Designing a nanobody against UPF0102 protein TR69_WS6001001271

The target, from Candidatus Dojkabacteria, possibly one domain of the full protein: MGVTSRTKGNRAEHAAAGYLRSRGFEIVGRNYTIRGGEIDIIARDGEQVVFFEVKSSSGAMSAVEMVSERKRAVLIRTCRYWLQKHNASDADWRIDFVGVEMQKGRIERLVHLENAIF

The starting binder, a nanobody (VHH): QVQLVETGGGLVQPGGSLRLSCTASGFTFSIYYMTWYRQAPGKQRELVAVIDVSSGATNYTDSVRGRFTISRDNTKNMVYLQMNSLKPEDTAVYYCNVDGYSSWGQGTQVTVSS

In silico complex, binder last:
Amino acid sequence: MGVTSRTKGNRAEHAAAGYLRSRGFEIVGRNYTIRGGEIDIIARDGEQVVFFEVKSSSGAMSAVEMVSERKRAVLIRTCRYWLQKHNASDADWRIDFVGVEMQKGRIERLVHLENAIF
Amino acid sequence: QVQLVETGGGLVQPGGSLRLSCTASGFTFSIYYMTWYRQAPGKQRELVAVIDVSSGATNYTDSVRGRFTISRDNTKNMVYLQMNSLKPEDTAVYYCNVDGYSSWGQGTQVTVSS
């Protein structure tokens, strides 16, 4: 029976991206990866750069789990690296969490927590 | 219109406790996640705690885990934050919020000092 967690994660990320565009975010990157770190979605909200951690769930909101202290530090370092490489080191920025509950290929519920990772 | 009213802040000594309350109106409270945020002077507002639509699933930022407890009462449209073992670094204005809305209440000031 076999939709894999990677396949569900890809669909949830596409759903999150669609949601973010509908809210007026300008998506400027997805699946940014460097050695030892990755960022799911990168967008602009006006002048502010917003990095998104996206987590999918096929049930009730285990998606409210926050990242560990170690994963938080890696994510922050990865975000700072992106800012440096894109000449945006002086930009205001934040990291948001997006939880996506999927049922039958549809978003059943989406949780967007602003500045949830710091 | 969504309205969120925070109460229960105050001045307290280190090690003390406070219980914050949030009264919510203007939306169907029982189907939304509820959160507490805080903002210290010169810092961005930051997430403190989140609670699912029921009283079951909660999460907290690491700096408050084990000391703060978020809870809700869907029959009264209330969300609460029990704050124990308070520290000076918990000093901030505390806000409740509803998932998916960008409106903020006035908040309630918590000051922890000797």
């Amino acid at each position: 029976m076999g939709v894999t967690s990677r396949t569900k994660g890809n669909r949830a990320e596409h759903a999150a991206a669609g949601y973010l565009r509908s809210r007026g975010f300008e998506i400027v990157g997805r699946n940014y990866t460097i050695r030892g770190g990755e960022i799911d979605i990168i967008a602009r909200d006006g002048e502010q750069v917003v990095f998104f951690e996206v987590k999918s769930s096929s049930g009730a909101m285990s998606a409210v789990e926050m990242v560990s202290e170690r994963k938080r530090a890696v994510l922050i370092r990865t975000c700072r690296y992106w800012l440096q490489k894109h000449n945006a080191s002086d930009a205001d920025w934040r990291i948001d969490f997006v939880g996506v509950e999927m049922q039958k290929g549809r978003i059943e519920r989406l949780v967007h927590l602003e500045n949830a990772i710091f | 219109q969504v309205q969120l009213v925070e109460t229960g802040g105050g001045l307290v000594q280190p090690g003390g406790s406070l219980r914050l309350s949030c009264t919510a109106s203007g939306f169907t409270f029982s189907i939304y996640y509820m959160t507490w945020y805080r903002q210290a002077p010169g810092k961005q507002r930051e997430l403190v705690a989140v609670i699912d639509v029921s009283s079951g699933a909660t999460n907290y930022t690491d700096s408050v885990r084990g000391r703060f407890t978020i809870s809700r009462d869907n029959t009264k449209n209330m969300v609460y934050l029990q704050m124990n073992s308070l520290k000076p670094e918990d000093t901030a204005v505390y806000y409740c919020n509803v998932d998916g809305y960008s409106s903020w209440g006035q908040g309630t000031q918590v000051t922890v000092s000797s």

Residues are numbered sequentially along each chain, not by an antibody scheme. All structures and binding outcomes here are computational predictions, and none has been measured.

The site centers on a target strand carrying R109, V111 and L113, the loop after it, and a nearby stretch around M61 and V64. At the start, binder Y33 in CDR1 lies against target M61, V64, R109 and V111. In CDR2, binder V50 and N59 meet target V64, and binder D52 pairs with target R109. Binder D99 in CDR3 rests on target V111, while framework residues line the target loop from E114 to F118. Each variant carries mutations in the binder and is compared with the parent sequence, the best design up to that point.

1. Gain, loss or no change from Y33Q/D99M? Result: A large predicted loss. Glutamine removes the CDR1 ring that covers target M61, V64, R109 and V111, and methionine puts a longer, uncharged chain in CDR3 beside target V111. The variant cannot be placed reliably on the target, so its contacts cannot show which mutation is responsible.

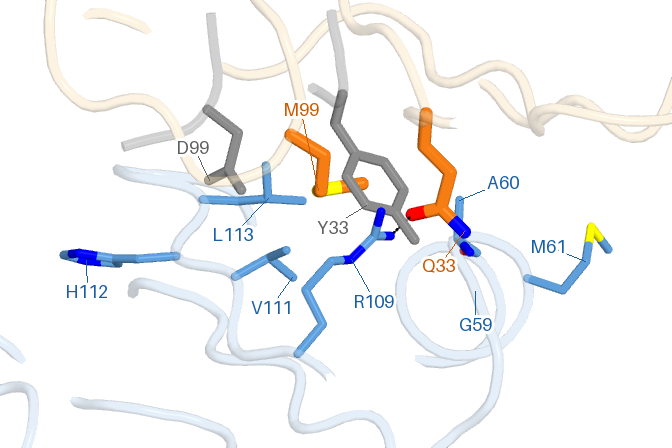
Y33Q/D99M near target M61, R109 and V111, with old side chains in gray, new ones in orange and target residues in blue. Throughout, dashed lines are the polar contacts of just the one model drawn; the text goes by what most predictions agree on, which may be fewer bonds.

2. Does the binder attach better after Y33V/V53L? Result: No, it is predicted to attach about as before. Valine at 33 only grazes target R109 and V111 and loses the hydrogen bond to R109. Leucine at 53, in CDR2, brushes target R109 just as valine did. A new backbone hydrogen bond between binder G100 and target H112 may offset the missing ring. The parent stays.

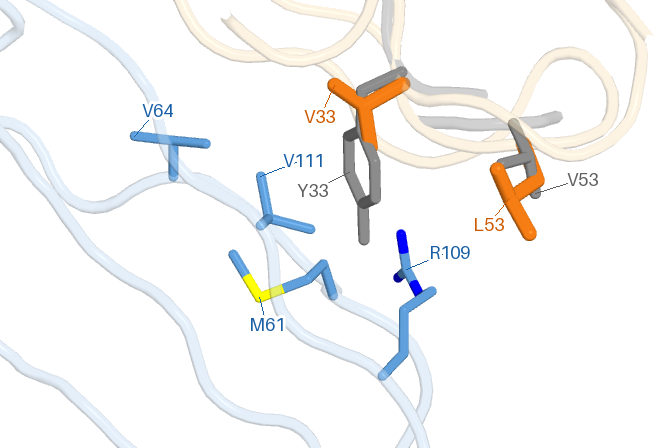
Y33V/V53L with target M61, V64, R109 and V111.

3. Assume V50W/D99M is introduced. Is binding predicted to drop? Result: Yes, sharply. Binder V50 sits against target V64, where tryptophan may be too bulky, but no dependable binding mode emerges to confirm this. D99M also appears in variant 1, which makes it a suspect, although it is never tried alone.

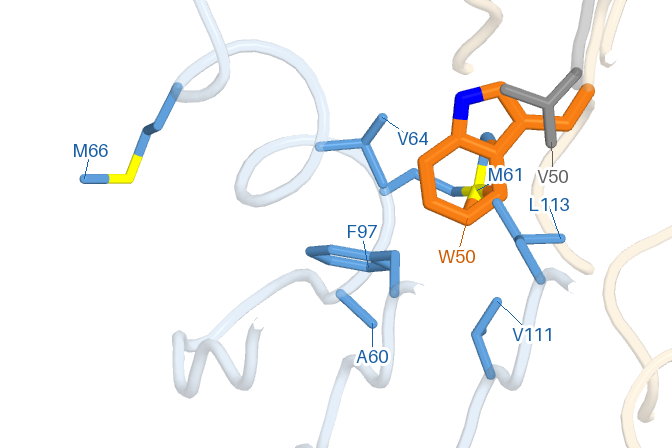
V50W among target M61, V64, F97 and L113.

4. Should you expect V53I/D99E to leave binding intact, or change it? Result: Leave it about intact, by prediction. Glutamate at 99 keeps both the negative charge and the contact with target V111. Isoleucine at 53 gives up only a faint touch on target R109. Both mutations are conservative, and neither is kept.

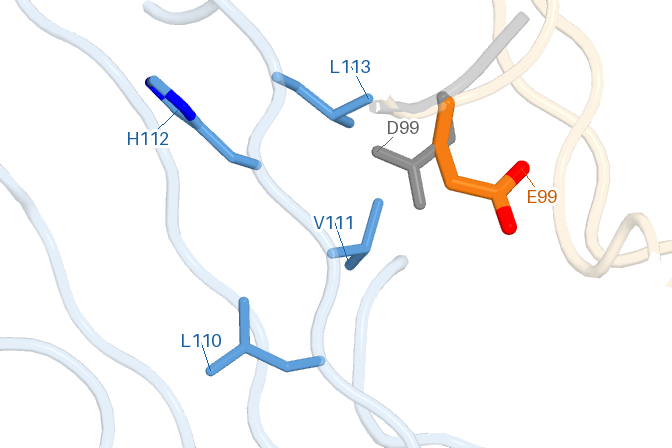
D99E beside target V111, H112 and L113.

5. If the I31S/S55G variant were built, would it beat the parent sequence? Result: Most likely, yes; predicted binding improves. Isoleucine at 31, in CDR1, had no lasting contact, whereas serine hydrogen-bonds to target R109 through its backbone. Position 55 in CDR2 stays clear of the target. Elsewhere, binder Y33 bonds to the backbone of target A63, binder V53 settles against target R109, and the backbone of binder G100 bonds to target R23. The smaller residues may let the loops seat better, and both are carried forward.

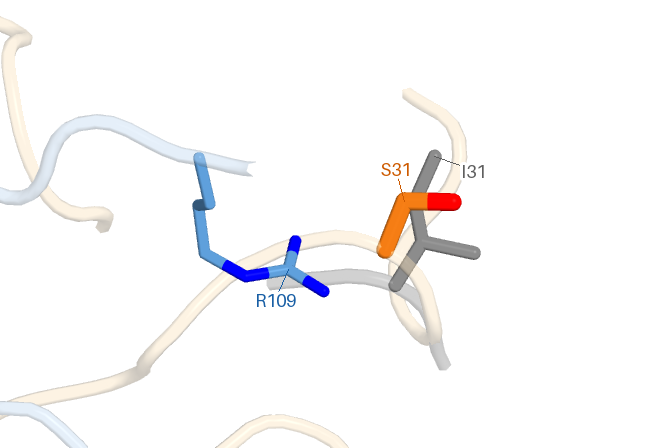
I31S next to target R109.

6. Is N59D/G100K a gain, a loss or no change? Result: A large loss in computed binding. The binder adopts a different pose. Asparagine at 59 bonded to the backbone of target V64 and touched target F118; aspartate meets target A60 and M61 instead. Lysine at 100, in CDR3, loses the backbone bond to target R23 and only skims target V64, E65 and V67. Either new charge could be disruptive, as could adding a side chain where glycine had none.

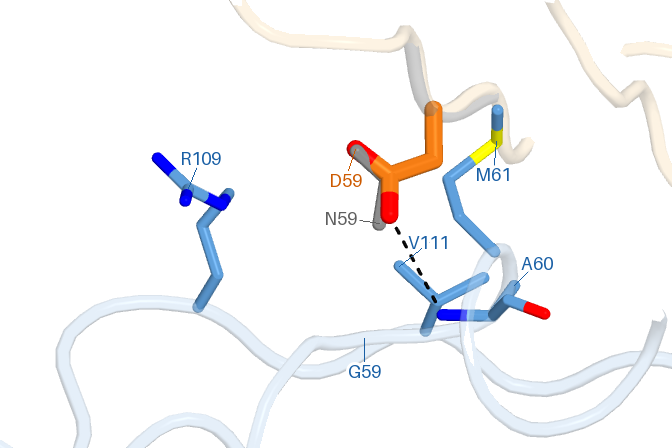
N59D with target A60, M61 and R109, the parent overlaid on the variant's pose.

7. After M34N/D99L, does the binder hold the target better? Result: No, it is predicted to hold far less well, with no trustworthy placement. Binder M34 in CDR1 makes no stable target contact, but this position usually faces the nanobody core, where a polar asparagine could unsettle the fold. Leucine at 99, like methionine, brings a sizable hydrophobic chain to the spot beside target V111, again in a much poorer variant.

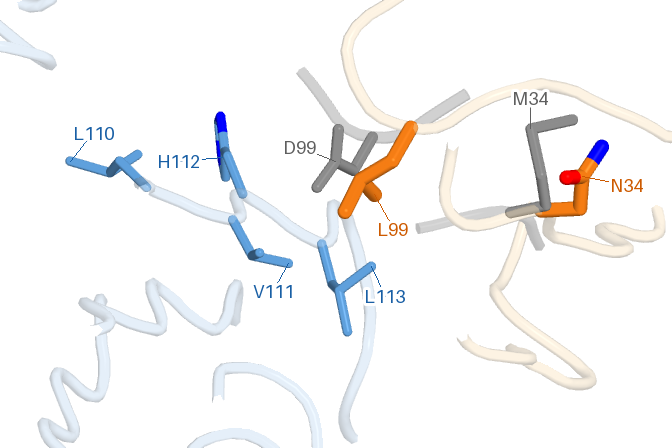
M34N/D99L with target L110, V111, H112 and L113.

8. Suppose D99E/G100L is introduced. Is binding predicted to fall? Result: Yes, it falls. Glutamate at 99 keeps its contact with target V111 and adds a salt bridge to target R109. Leucine at 100, however, loses the backbone bond to target R23 and makes only glancing contact with target Y19, R23 and H112. Binder Y33, L47 and V53 also lose contacts. Since D99E is tolerated in variant 4, replacing the glycine is the likelier cause.

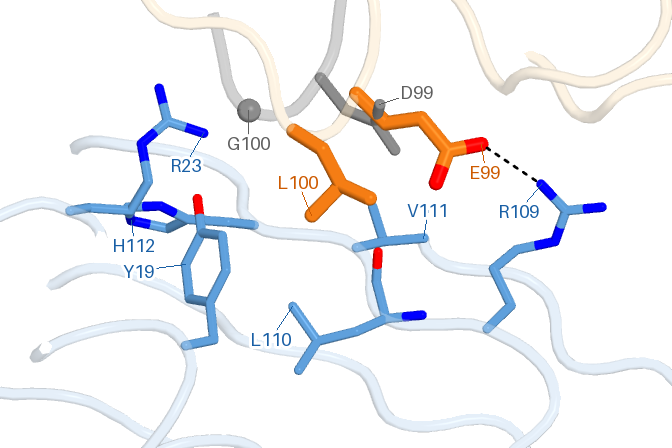
D99E/G100L near target Y19, R23, R109, V111 and H112.

9. Would Y33F/S102Y preserve binding, or change it? Result: Change it for the worse, in the prediction. Phenylalanine still leans on target R109 and V111, but without a hydroxyl it loses the hydrogen bonds to target S62, E101 and the A63 backbone. Tyrosine at 102, in CDR3, contacts target R23 more fully than serine did, and binder A57 reaches target M61. These additions apparently do not cover the losses, which include binder V53 leaving target R109.

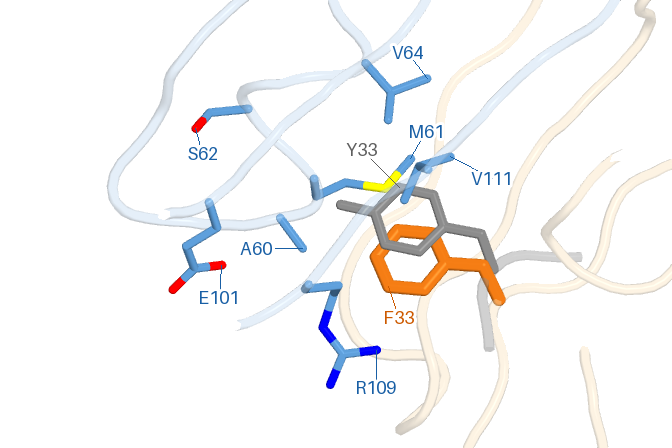
Y33F among target A60, S62, E101, R109 and V111.

10. Would a Y33K/T58A variant outdo the parent sequence? Result: Probably not; it is predicted to fall far short, and its position on the target is unresolved. Lysine replaces a ring lying on target V64, R109 and V111 with a flexible positive chain, plausibly a poor neighbor for those valines and that arginine. Binder T58 in CDR2 only grazed target V64, though its replacement may contribute too.

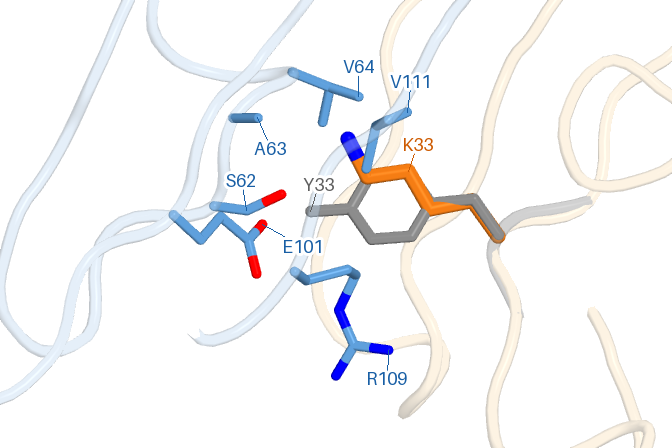
Y33K with target V64, E101, R109 and V111, the variant overlaid on the parent's pose.

11. Gain, loss or no change from Y33F/V53E? Result: A predicted loss. Glutamate at 53 turns a packing contact with target R109 into a salt bridge. Phenylalanine at 33 again lacks the hydrogen bonds and now rests only on target A63, while binder V50 comes away from target L113. Both Y33F variants fall behind, suggesting that a ring here benefits from its hydroxyl.

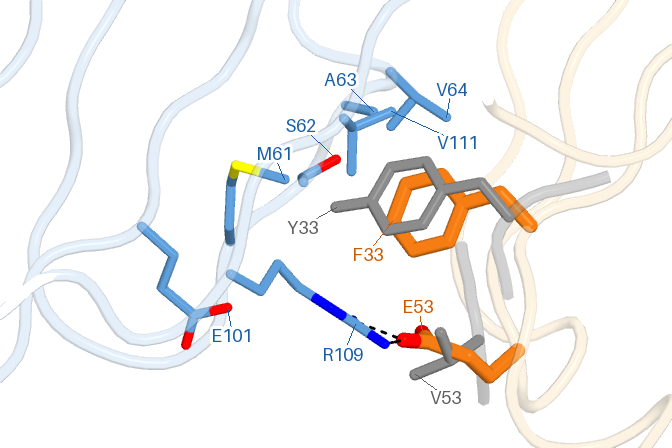
Y33F/V53E near target S62, A63, E101 and R109.

12. Does N59Y/D99A make the binder attach better? Result: Yes, it is predicted to attach better. Tyrosine at 59 trades a hydrogen bond to the backbone of target V64 for packing against that residue, a natural pairing of ring and nonpolar side chain. Alanine at 99 lightly touches target V111, H112 and L113, and may spare the cost of burying a charge there. In the framework, binder Q44 gains a hydrogen bond to target Q48, and binder L47 bonds backbone to backbone with target N115, though it leaves target F118. The mutations share the credit and both enter the parent sequence.

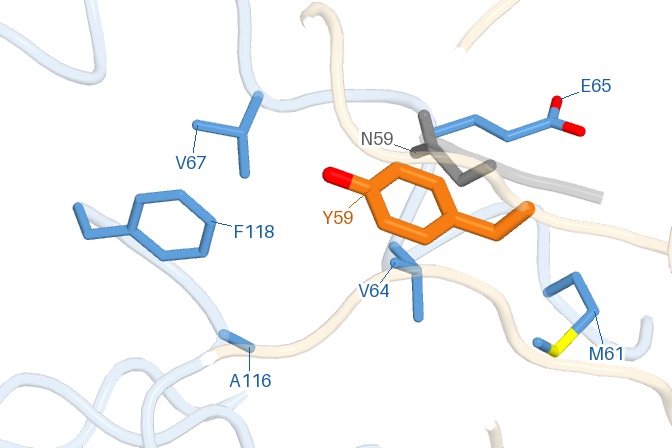
N59Y beside target M61, V64 and F118.

13. Assume S31Q/G100I is introduced. Is binding expected to drop? Result: Yes, steeply. Binder G100 made backbone bonds to target R23 and H112. With isoleucine the pose shifts, and this residue lands on target M66, V67 and I117, bonding to the A116 backbone. Position 31 moves from a light touch on target R109 to one on target N115. The framework bonds to target Q48 and N115 disappear, so the new hydrophobic contacts seem to come at the expense of the wider fit.

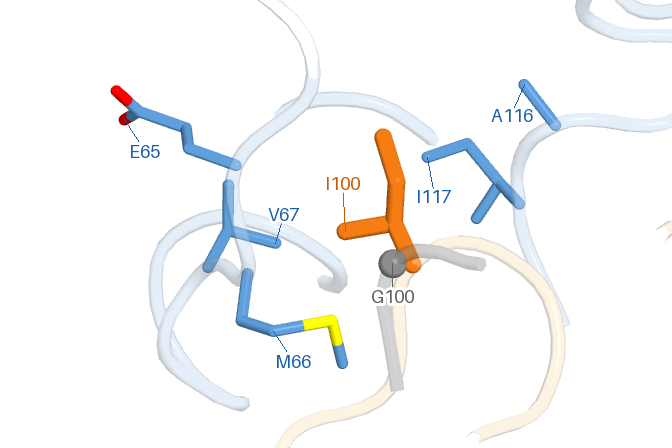
G100I with target M66, V67, A116 and I117, the parent overlaid on the variant's pose.

14. Should you expect I51L/G100M to leave binding intact, or alter it? Result: Alter it, with a much worse prediction. Position 51 in CDR2 has no persistent target contact either way. Methionine at 100 abandons target R23 and H112 for target V64, V67, F97, A116 and I117 in another pose. Every replacement of G100 loses the bond to target R23, suggesting that this spot needs glycine's small size or flexible backbone.

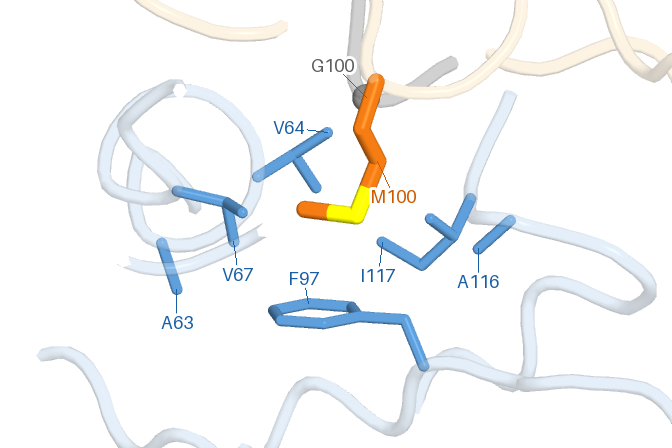
G100M among target V64, V67, F97 and I117, the parent overlaid on the variant's pose.

15. If S31G/Y33D were built, would it beat the parent sequence? Result: Probably not; its modelled binding is weaker. Glycine at 31 gives up a slight contact with target R109. Aspartate at 33 hydrogen-bonds to the backbone of target A60 and M61, but no longer covers target R109 and V111 or bonds to target E101. Binder Y59 gains contact with target M61, while binder L47 and V50 both lose target L113. The new polar bonds seem a poor exchange for that packing.

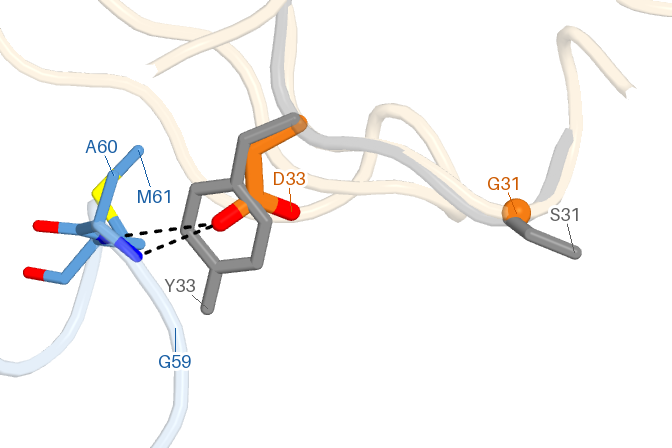
S31G/Y33D near target G59, A60 and M61, the parent overlaid on the variant's pose.

16. Does D52L/A57L bring a gain, a loss or no change? Result: A large predicted loss. In the parent, binder D52 brushes target M61 and binder A57 sits against it. With leucine at both CDR2 positions, the binder docks differently: 52 just reaches target H112 and L113, and 57 has no regular partner. The space around target M61 may be too tight for this added hydrophobic bulk.

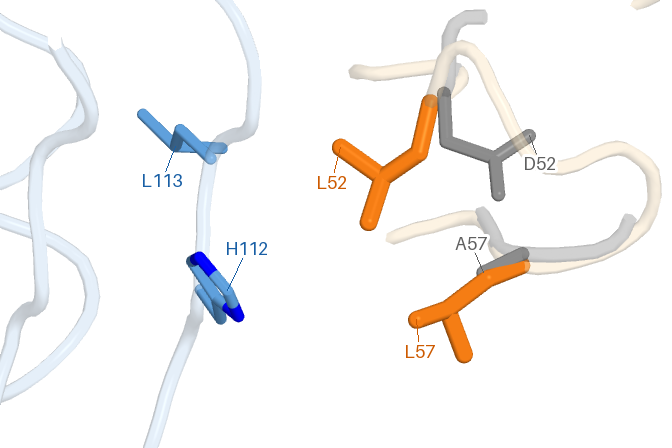
D52L/A57L with target H112 and L113, the parent overlaid on the variant's pose.

17. Is the target held better after V53W/Y101I? Result: No, predicted binding is far weaker. Tryptophan at 53 lies against target A60 and R109, making more contact than valine did. Isoleucine at 101, in CDR3, drops a marginal contact with target R23, and binder L47 loses its backbone bond to target N115. These changes do not readily explain so large a decline.

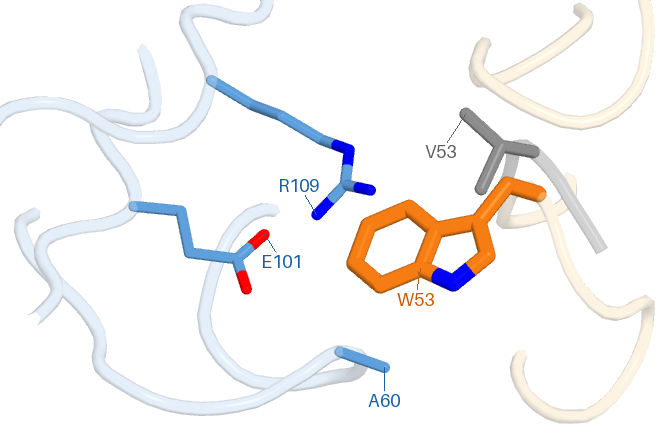
V53W beside target A60, E101 and R109.

18. Suppose V53T/Y59H is introduced. Is binding predicted to drop? Result: No, it is predicted to rise. Threonine at 53 skims target R109 as valine did, and histidine at 59 keeps a ring against target V64. The contacts are essentially unchanged and leave the gain unexplained, although a polar group of valine's size may suit the edge of a charged residue. Both mutations join the parent sequence.

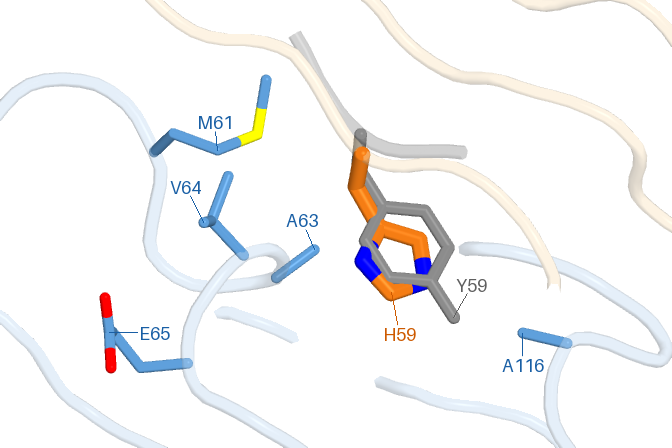
Y59H with target M61, A63, V64 and E65.

19. Would Y33G/T53I leave binding intact, or change it? Result: Change it, with a large predicted decline. Glycine removes the ring that covers target M61, R109 and V111, along with its hydrogen bonds to target E101 and the A60 backbone. Isoleucine at 53 makes no consistent contact. The pose shifts, separating binder V50 from target L113 and binder A57 from target M61. Isoleucine at 53 is tolerated in variant 4, so the missing side chain at 33 is the likelier cause.

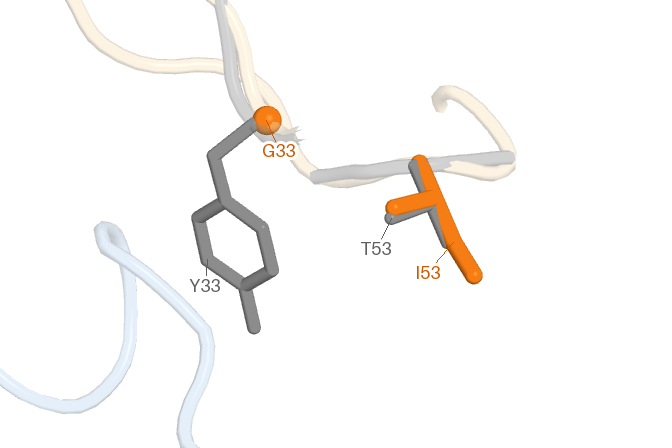
Y33G/T53I, the parent overlaid on the variant's pose, with no target residue close enough to be drawn.

The best design overall is variant 18, which carries I31S/V53T/S55G/N59H/D99A relative to the start. Its predicted binding is far better than the starting binder's, and its interface is modelled with confidence.

The final sequence: QVQLVETGGGLVQPGGSLRLSCTASGFTFSSYYMTWYRQAPGKQRELVAVIDTSGGATHYTDSVRGRFTISRDNTKNMVYLQMNSLKPEDTAVYYCNVAGYSSWGQGTQVTVSS

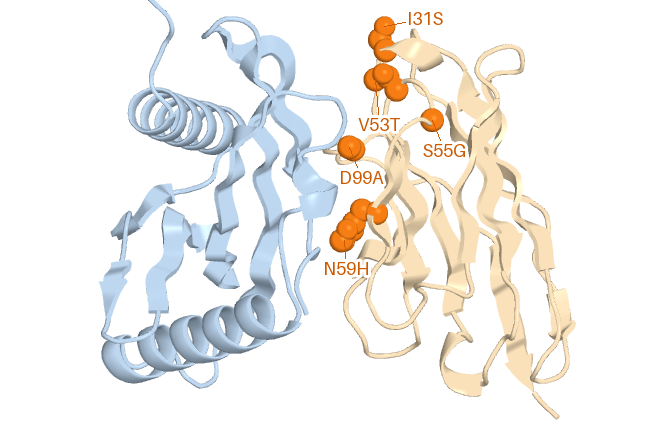
The final complex, with the target in pale blue, the binder in pale orange and side chains that differ from the start as orange spheres.

What does this target want from a binder? The predictions favor tyrosine at binder position 33, with its ring across target M61, R109 and V111 and hydrogen bonds to target E101 and the nearby backbone. Only valine there holds level, in a variant that gains a backbone bond elsewhere. They also favor glycine at binder 100, whose backbone bonds to target R23 and H112, and a ring such as histidine at binder 59 against target V64.

Around these anchors, the predictions favor small residues: serine at binder 31 and threonine at 53 near target R109, valine at 50 and alanine at 57 against target M61, glycine at 55, and alanine at 99 beside the target strand. The binder framework supplies the rest. Y37 and residues 44 to 47 hold target Q48, W93 and the stretch from L113 to F118, while binder D62 forms a salt bridge with target R72 despite lying near the like-charged target E69.

The predictions disfavor replacing binder G100, putting methionine or leucine at 99, putting a charge at 33, and crowding CDR2 with tryptophan or paired leucines. Because the mutations come in pairs, these preferences are inferences, strongest where they recur. A new salt bridge or hydrophobic contact repeatedly accompanies weaker predicted binding when other contacts are lost, so judge each mutation by its effect on the whole interface.